The target is protein B of the toluene-4-monooxygenase system from Actinomycetes, possibly a single domain of it. Its binding site combines strand residues, many of them leucines and prolines, with neighbouring loops and helical histidines.

Target sequence: MALLPLTALFEGDVLELLIPVDDADSVETVTAAIAHHVVGHRVAHRDAPIRLRHNGNVLDPHATIGASGVGPLDHVEAFYD

The binder is a nanobody, numbered sequentially along its chain.

Starting sequence: QVQLVETGGGLVQAGGSLRLSCAASGRTISDFFMAWFRQAPGTEREFVALITILGETFYADSVKGRFVISRDNDKNMAYLQMNSLKSEDTAIYYCGALEGRYLSGGTYSLSRRYWGQGTQVTVSS

Every structure, and every gain or loss described here, comes from computation rather than measurement. Each mutant is compared with the parent sequence, the best design up to that point.

## Positions 58, 104 and 113

The mutations are Phe58 to Tyr, Ser104 to Ile and Arg113 to Tyr; predicted binding is greatly diminished. Binder Arg113 forms a salt bridge with target Glu16, whereas the uncharged tyrosine only grazes Glu16 and Thr7. Binder Leu110 also loses its packing against Glu16. Tyr58 still covers target Leu3 and Pro5, and residue 104 stays marginal, so the lost charge pair is the likeliest cause.

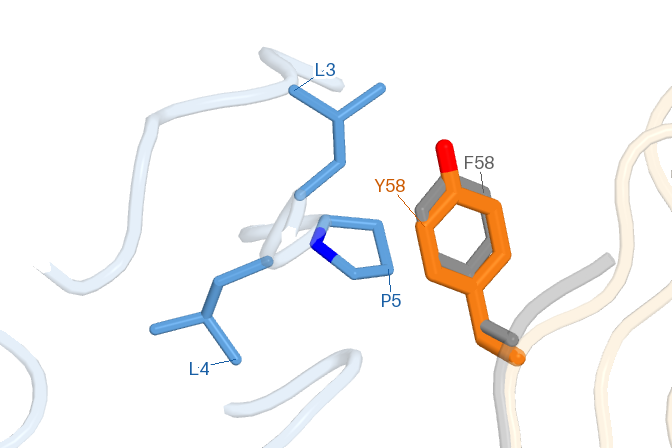
Phe58 to Tyr beside target Leu3, Leu4 and Pro5, with the old side chain gray, the new one orange and target residues blue. These views use one predicted model apiece and draw its polar contacts as dashes; the discussion ignores those that don't recur across predictions.

## Positions 58 and 103

For Phe58 to Asn with Leu103 to Asp, the prediction is a large loss. The mutant cannot be placed reliably on the target. In the parent, Phe58 of CDR2 lies against target Leu3 and Pro5, while Leu103 of CDR3 skims target Leu17 and His37. A small amide is plausibly a poor substitute for a ring on this nonpolar patch, though the new charge may contribute.

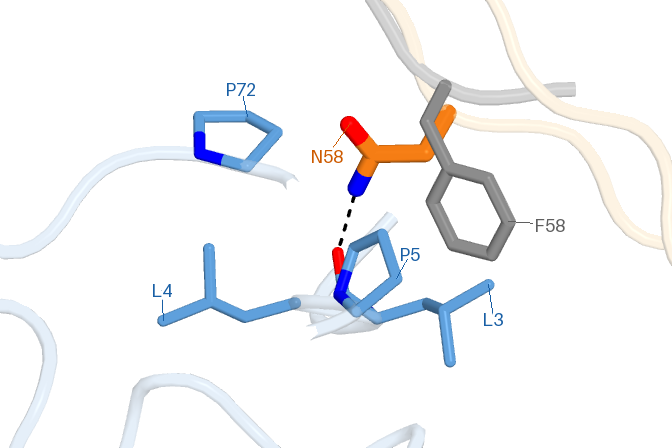
Phe58 to Asn near target Leu3, Pro5 and Pro72.

## Positions 58, 59 and 110

Phe58 to Thr, Tyr59 to Asn and Leu110 to Arg together give a probable severe impairment, with no dependable model of the complex. The parent's Leu110 rests against target Thr7, Glu16 and Leu18, and its backbone hydrogen-bonds to that of Glu16. Arginine may be too long and polar here. The mutant also gives up the Phe58 ring and Tyr59, which brushes target Pro72.

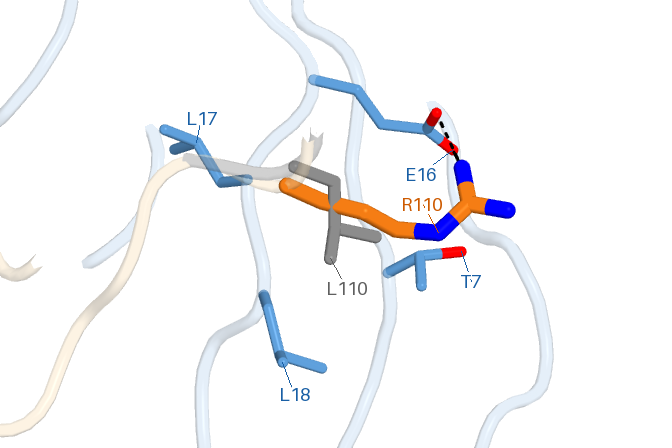
Leu110 to Arg beside target Thr7, Glu16, Leu17 and Leu18.

## Positions 58, 106 and 110

Relative to the parent sequence, Phe58 to Tyr, Gly106 to Glu and Leu110 to Ala greatly weaken the modelled association. Ala110 keeps the backbone bond to target Glu16 but loses leucine's packing, and Tyr58 retains target Leu3 but not Pro5. Glu106 gains contact with target Pro20, which apparently cannot repay the lost nonpolar surface.

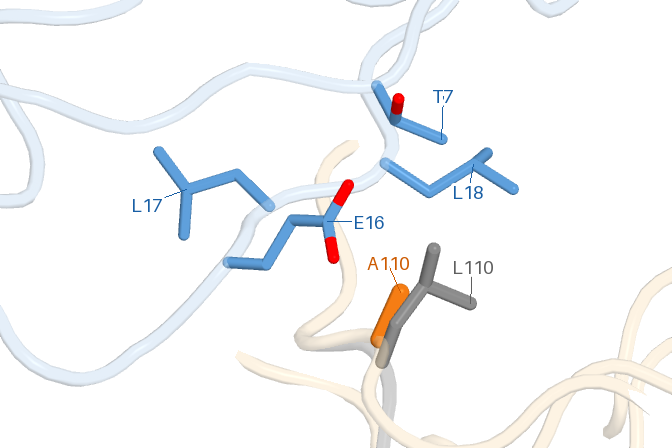
Leu110 to Ala beside target Thr7, Glu16 and Leu18.

## Positions 33, 98 and 110

Phe33 to Pro, Leu98 to Val and Leu110 to Val probably bring a large loss in predicted affinity. No trustworthy binding arrangement emerges. In the parent, Phe33 and Leu110 both meet target Leu18, and Leu98 lightly touches target Leu73. Proline restricts the backbone and could distort CDR1, but its effect cannot be separated from those of the valines.

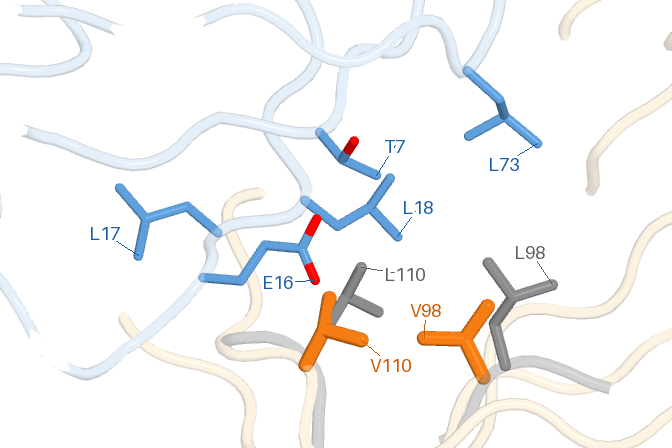
Leu110 to Val and Leu98 to Val, with target Thr7, Glu16, Leu18 and Leu73.

## Positions 103, 106 and 109

The mutant carries Leu103 to Tyr, Gly106 to Ser and Ser109 to Phe; predicted binding is diminished. Each new side chain gains contact: Tyr103 with target His37, Ser106 with Pro20, and Phe109 with Leu17 and Arg42 as well as Leu15. Binder Arg113 adds a hydrogen bond to target Thr7. However, binder Thr107 leaves target Ile19 and binder Leu110 leaves target Leu18, suggesting that added bulk unseats CDR3.

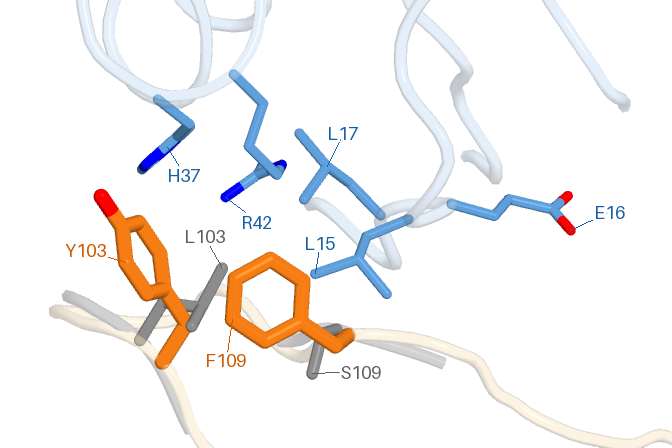
Ser109 to Phe and Leu103 to Tyr near target Leu15, Leu17, His37 and Arg42.

## Positions 50 and 108

For Leu50 to Trp with Tyr108 to Thr, the computed result is a large loss, and the binder's placement becomes uncertain. The parent's Leu50 fits against target Pro5 and Leu73, where tryptophan may lack room. Binder Tyr108 pairs through its backbone with target Leu18. Threonine can make that bond too, but the ring may have an additional role.

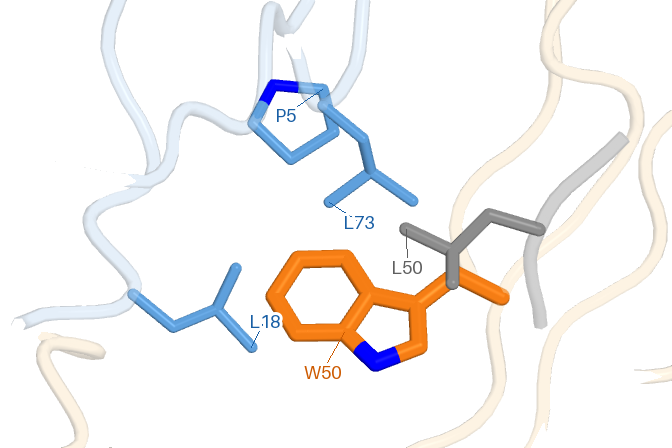
Leu50 to Trp among target Pro5, Leu18 and Leu73.

## Positions 100 and 109

Gly100 to Ala and Ser109 to Ala give a probable improvement. Ala100 lightly touches target Leu18, where glycine has no steady contact, and Ala109 meets target Leu15 as serine does. Binder Leu110 loses its packing against Leu18. Alanine may stiffen CDR3 at 100 and suit the leucine better than a hydroxyl at 109, although the contacts alone explain little. This mutant becomes the parent sequence.

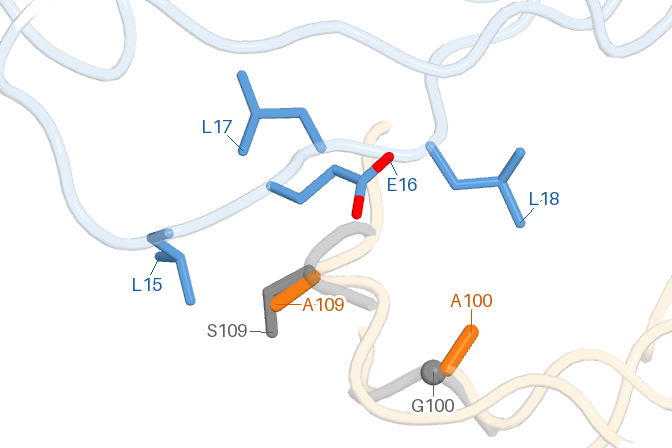
Ser109 to Ala and Gly100 to Ala beside target Leu15 through Leu18.

## Positions 33 and 108

Compared with the parent, Phe33 to Trp and Tyr108 to Thr sharply weaken the predicted association. Trp33 keeps phenylalanine's contact with target Leu18. Thr108 preserves the backbone bond to that leucine and now also presses against it, as does binder Leu110. These contacts do not explain the loss.

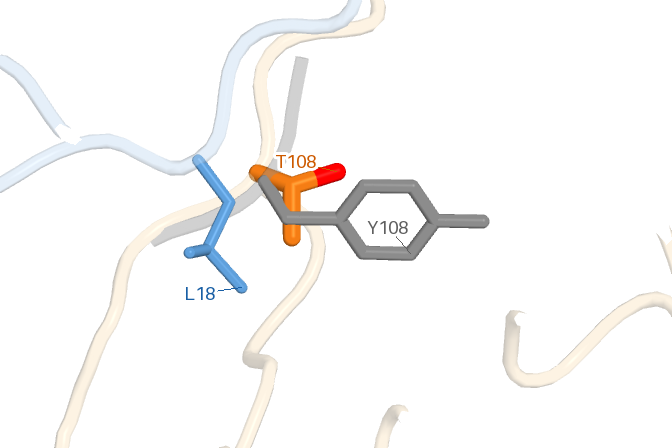
Tyr108 to Thr beside target Leu18.

## Positions 33, 52 and 104

Phe33 to Ile, Thr52 to Asp and Ser104 to Asp probably yield a gain in predicted affinity. Ile33 touches target Leu18 more lightly than phenylalanine, and residue 52 still has no steady partner. Asp104 brings a carboxylate, a good hydrogen-bond acceptor, near target His36 and His37, where serine grazes only His37.

Elsewhere, binder Phe58 gains target Pro20, binder Leu103 settles on target His37, and binder Tyr108 closes on target Leu18. Binder Leu50 and Leu98 draw away from target Pro5 and Leu73, respectively. The benefit may lie in this general resettling, and all three mutations are carried forward.

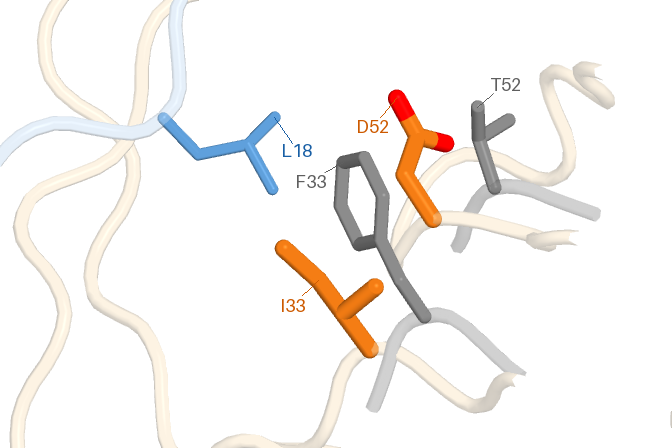
Phe33 to Ile and Thr52 to Asp, with target Leu18.

## Positions 56, 110 and 111

The mutations are Glu56 to Met, Leu110 to Val and Ser111 to Gly; predicted binding is enhanced. Val110 keeps the backbone bond to target Glu16 and the current parent's packing against Leu17 and Leu18, and adds packing against Glu16. Met56, like glutamate, only skims target Leu3, and residue 111 has no steady contact.

Valine favors an extended backbone, which may suit this pairing, though its contribution is not isolated. Its earlier failure alongside Pro33 and Val98 probably reflects that different context. This mutant is the new parent.

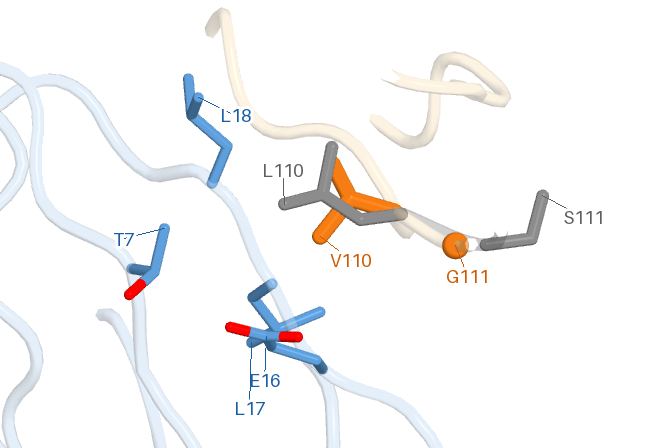
Leu110 to Val and Ser111 to Gly near target Thr7, Glu16, Leu17 and Leu18.

## Positions 58, 108 and 110

For Phe58 to Tyr, Tyr108 to Asp and Val110 to Phe, the prediction is a large loss, without a reliable bound structure. The parent's Tyr108 and Val110 both pair with the target backbone and cover target Leu18. A charge beside that leucine, or a ring in valine's place, could disrupt the pairing. Tyr58 also adds a hydroxyl where the parent meets target Leu3, Pro5 and Pro20.

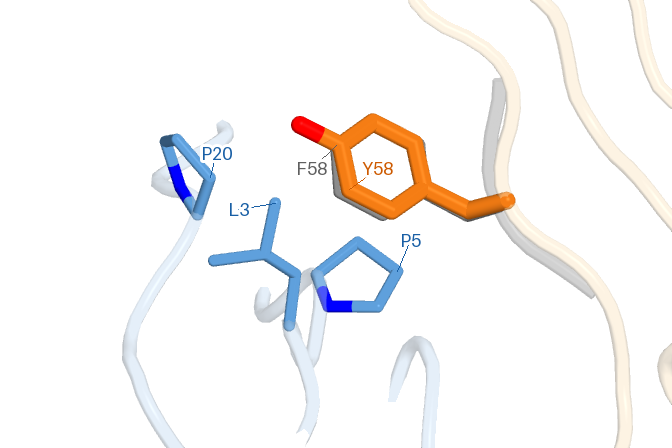
Phe58 to Tyr, with the mutant laid onto the parent's pose, beside target Leu3, Pro5 and Pro20.

## Positions 50 and 110

Leu50 to Val with Val110 to Pro gives a probable severe impairment, and no convincing complex is found. Proline lacks an amide hydrogen, so it may break the backbone pairing between binder residue 110 and target Glu16. The shorter Val50 may also fail to reach target Leu73, which the parent's leucine contacts.

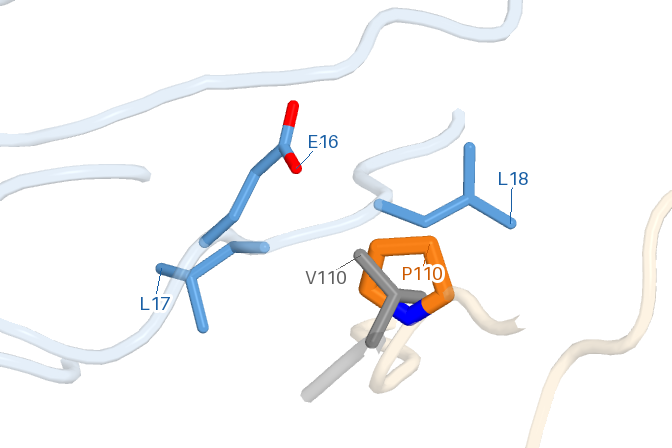
Val110 to Pro beside target Glu16, Leu17 and Leu18.

## Positions 108 and 110

Relative to the parent, Tyr108 to Trp and Val110 to Phe greatly weaken the modelled association. The binder no longer has a well-defined position. Both mutations enlarge residues whose backbones bond to the target, at Leu18 and Glu16 respectively. Since those bonds need a close approach, crowding is a reasonable explanation.

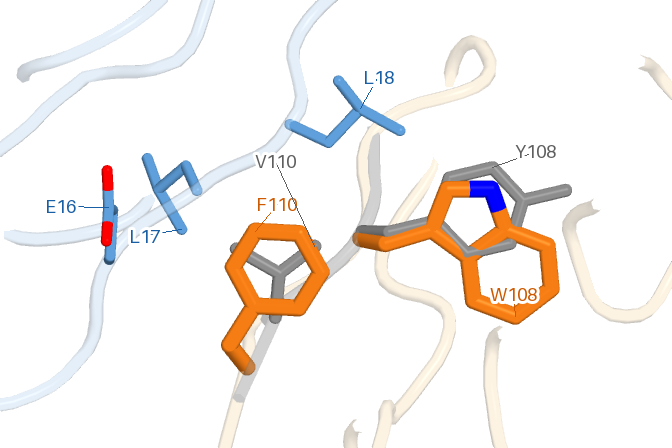
Val110 to Phe and Tyr108 to Trp along target Glu16, Leu17 and Leu18.

## Positions 58, 101 and 107

Phe58 to Tyr, Arg101 to Gly and Thr107 to Phe probably cause a loss in predicted affinity. The parent's Thr107 nestles against target Leu17, Ile19 and His37. Phenylalanine keeps the latter two but trades Leu17 for Pro20 and Ala33, perhaps because it is too large for the same niche. Tyr58 preserves its contacts, while Gly101 loses arginine's slight touch on target Leu15.

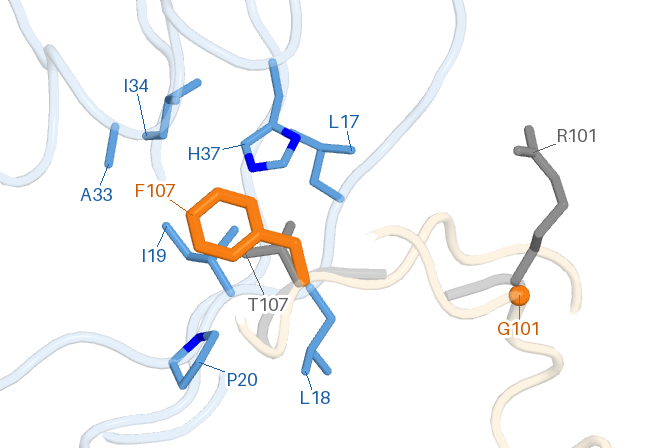
Thr107 to Phe and Arg101 to Gly, with target Leu17, Ile19, Pro20, Ala33 and His37.

## Positions 101 and 107

The mutant carries Arg101 to Phe and Thr107 to His; predicted binding is diminished. His107 also trades target Leu17 for Pro20. It hydrogen-bonds to target His37, but binder Asp104 loses its own bond to that residue, and Phe101 has no steady contact with target Leu15. A ring at 107 again appears to fit poorly, although both such mutants also lack Arg101.

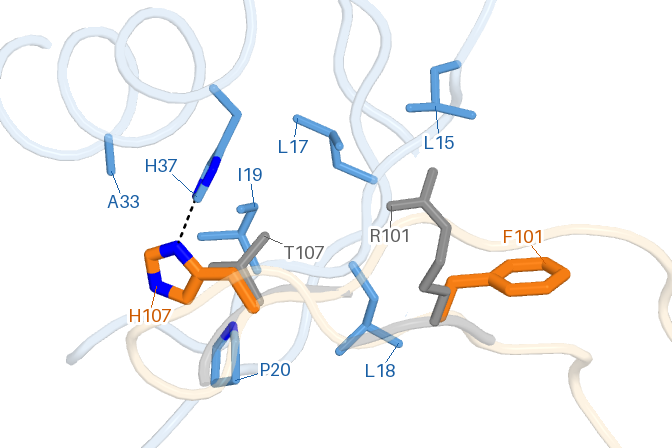
Thr107 to His and Arg101 to Phe, with target Leu15, Leu17, Ile19, Pro20 and His37.

## Positions 56, 101 and 110

For Met56 to Trp, Arg101 to Met and Val110 to Trp, the computed result is a large loss, leaving the binding geometry unresolved. The parent's Met56 and Arg101 only brush target Leu3 and Leu15. Val110 sits closely against target Glu16, Leu17 and Leu18, so the bulky tryptophan there is the leading suspect.

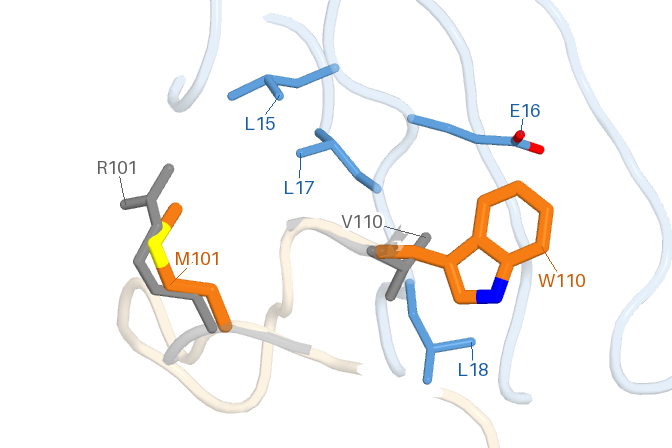
Val110 to Trp and Arg101 to Met beside target Leu15 through Leu18.

## Positions 50 and 106

Leu50 to Glu and Gly106 to Asn give a probable severe impairment. Glu50 exchanges leucine's packing against target Leu73 for glancing contacts with Pro5, Leu18 and Leu73, none of which can compensate its charge. Asn106 rests on target Pro20, which glycine merely grazes, but that contact has not rescued any mutant that adds a side chain here.

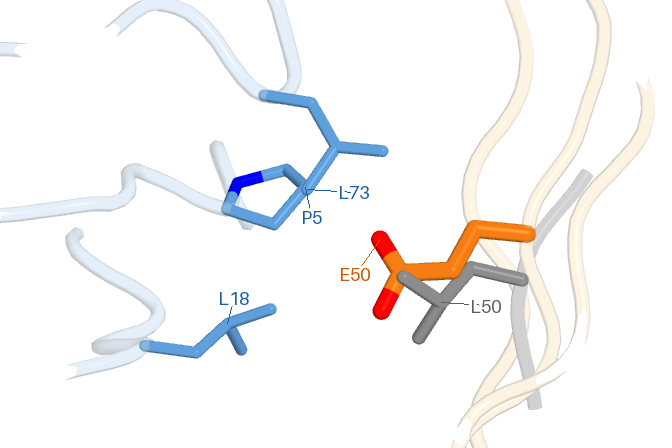
Leu50 to Glu among target Pro5, Leu18 and Leu73.

## The resulting design

The best design combines Phe33 to Ile, Thr52 to Asp, Glu56 to Met, Gly100 to Ala, Ser104 to Asp, Ser109 to Ala, Leu110 to Val and Ser111 to Gly. It is predicted to bind far better than the starting nanobody, with a confidently modelled interface.

Final sequence: QVQLVETGGGLVQAGGSLRLSCAASGRTISDFIMAWFRQAPGTEREFVALIDILGMTFYADSVKGRFVISRDNDKNMAYLQMNSLKSEDTAIYYCGALEARYLDGGTYAVGRRYWGQGTQVTVSS

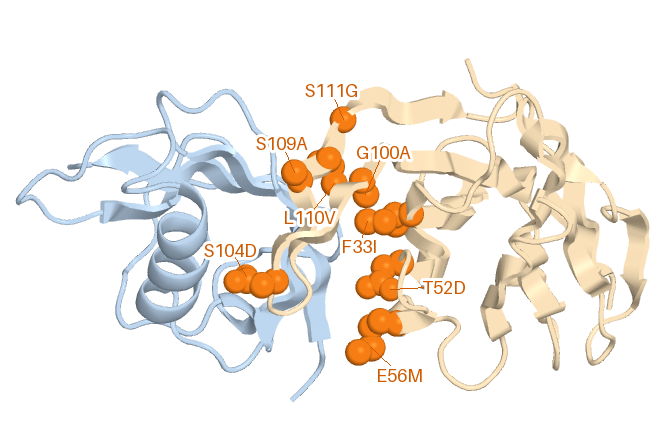
The final complex, with the target pale blue, the binder pale orange and side chains that differ from the start as orange spheres.

## What the target wants

The predictions favor a CDR3 that lies closely along target Glu16 to Leu18, held by backbone bonds from binder residues 108 and 110. They favor tyrosine at 108, a medium aliphatic residue such as valine at 110, and compact Thr107 and Ala109, with glycine at 106. Polar partners flank this segment: binder Arg113 pairs with target Glu16, and binder Asp104 hydrogen-bonds to target His36 and His37, with binder Leu103 resting against His37.

The remaining surface calls for nonpolar side chains. Binder Phe58 covers target Leu3, Pro5 and Pro20, and binder Ile33 meets target Leu18. Binder Leu50 and the framework residues Phe37 and Phe47 gather around target Leu73.

The predictions disfavor rings at 107, 109 and 110, proline or alanine at 110, charge at 50, 108 or 110, small polar residues at 58, and loss of Arg113. Because every mutant combines several changes, these preferences are inferences from patterns. Across them, preserving the close backbone fit appears to matter more than adding contacts.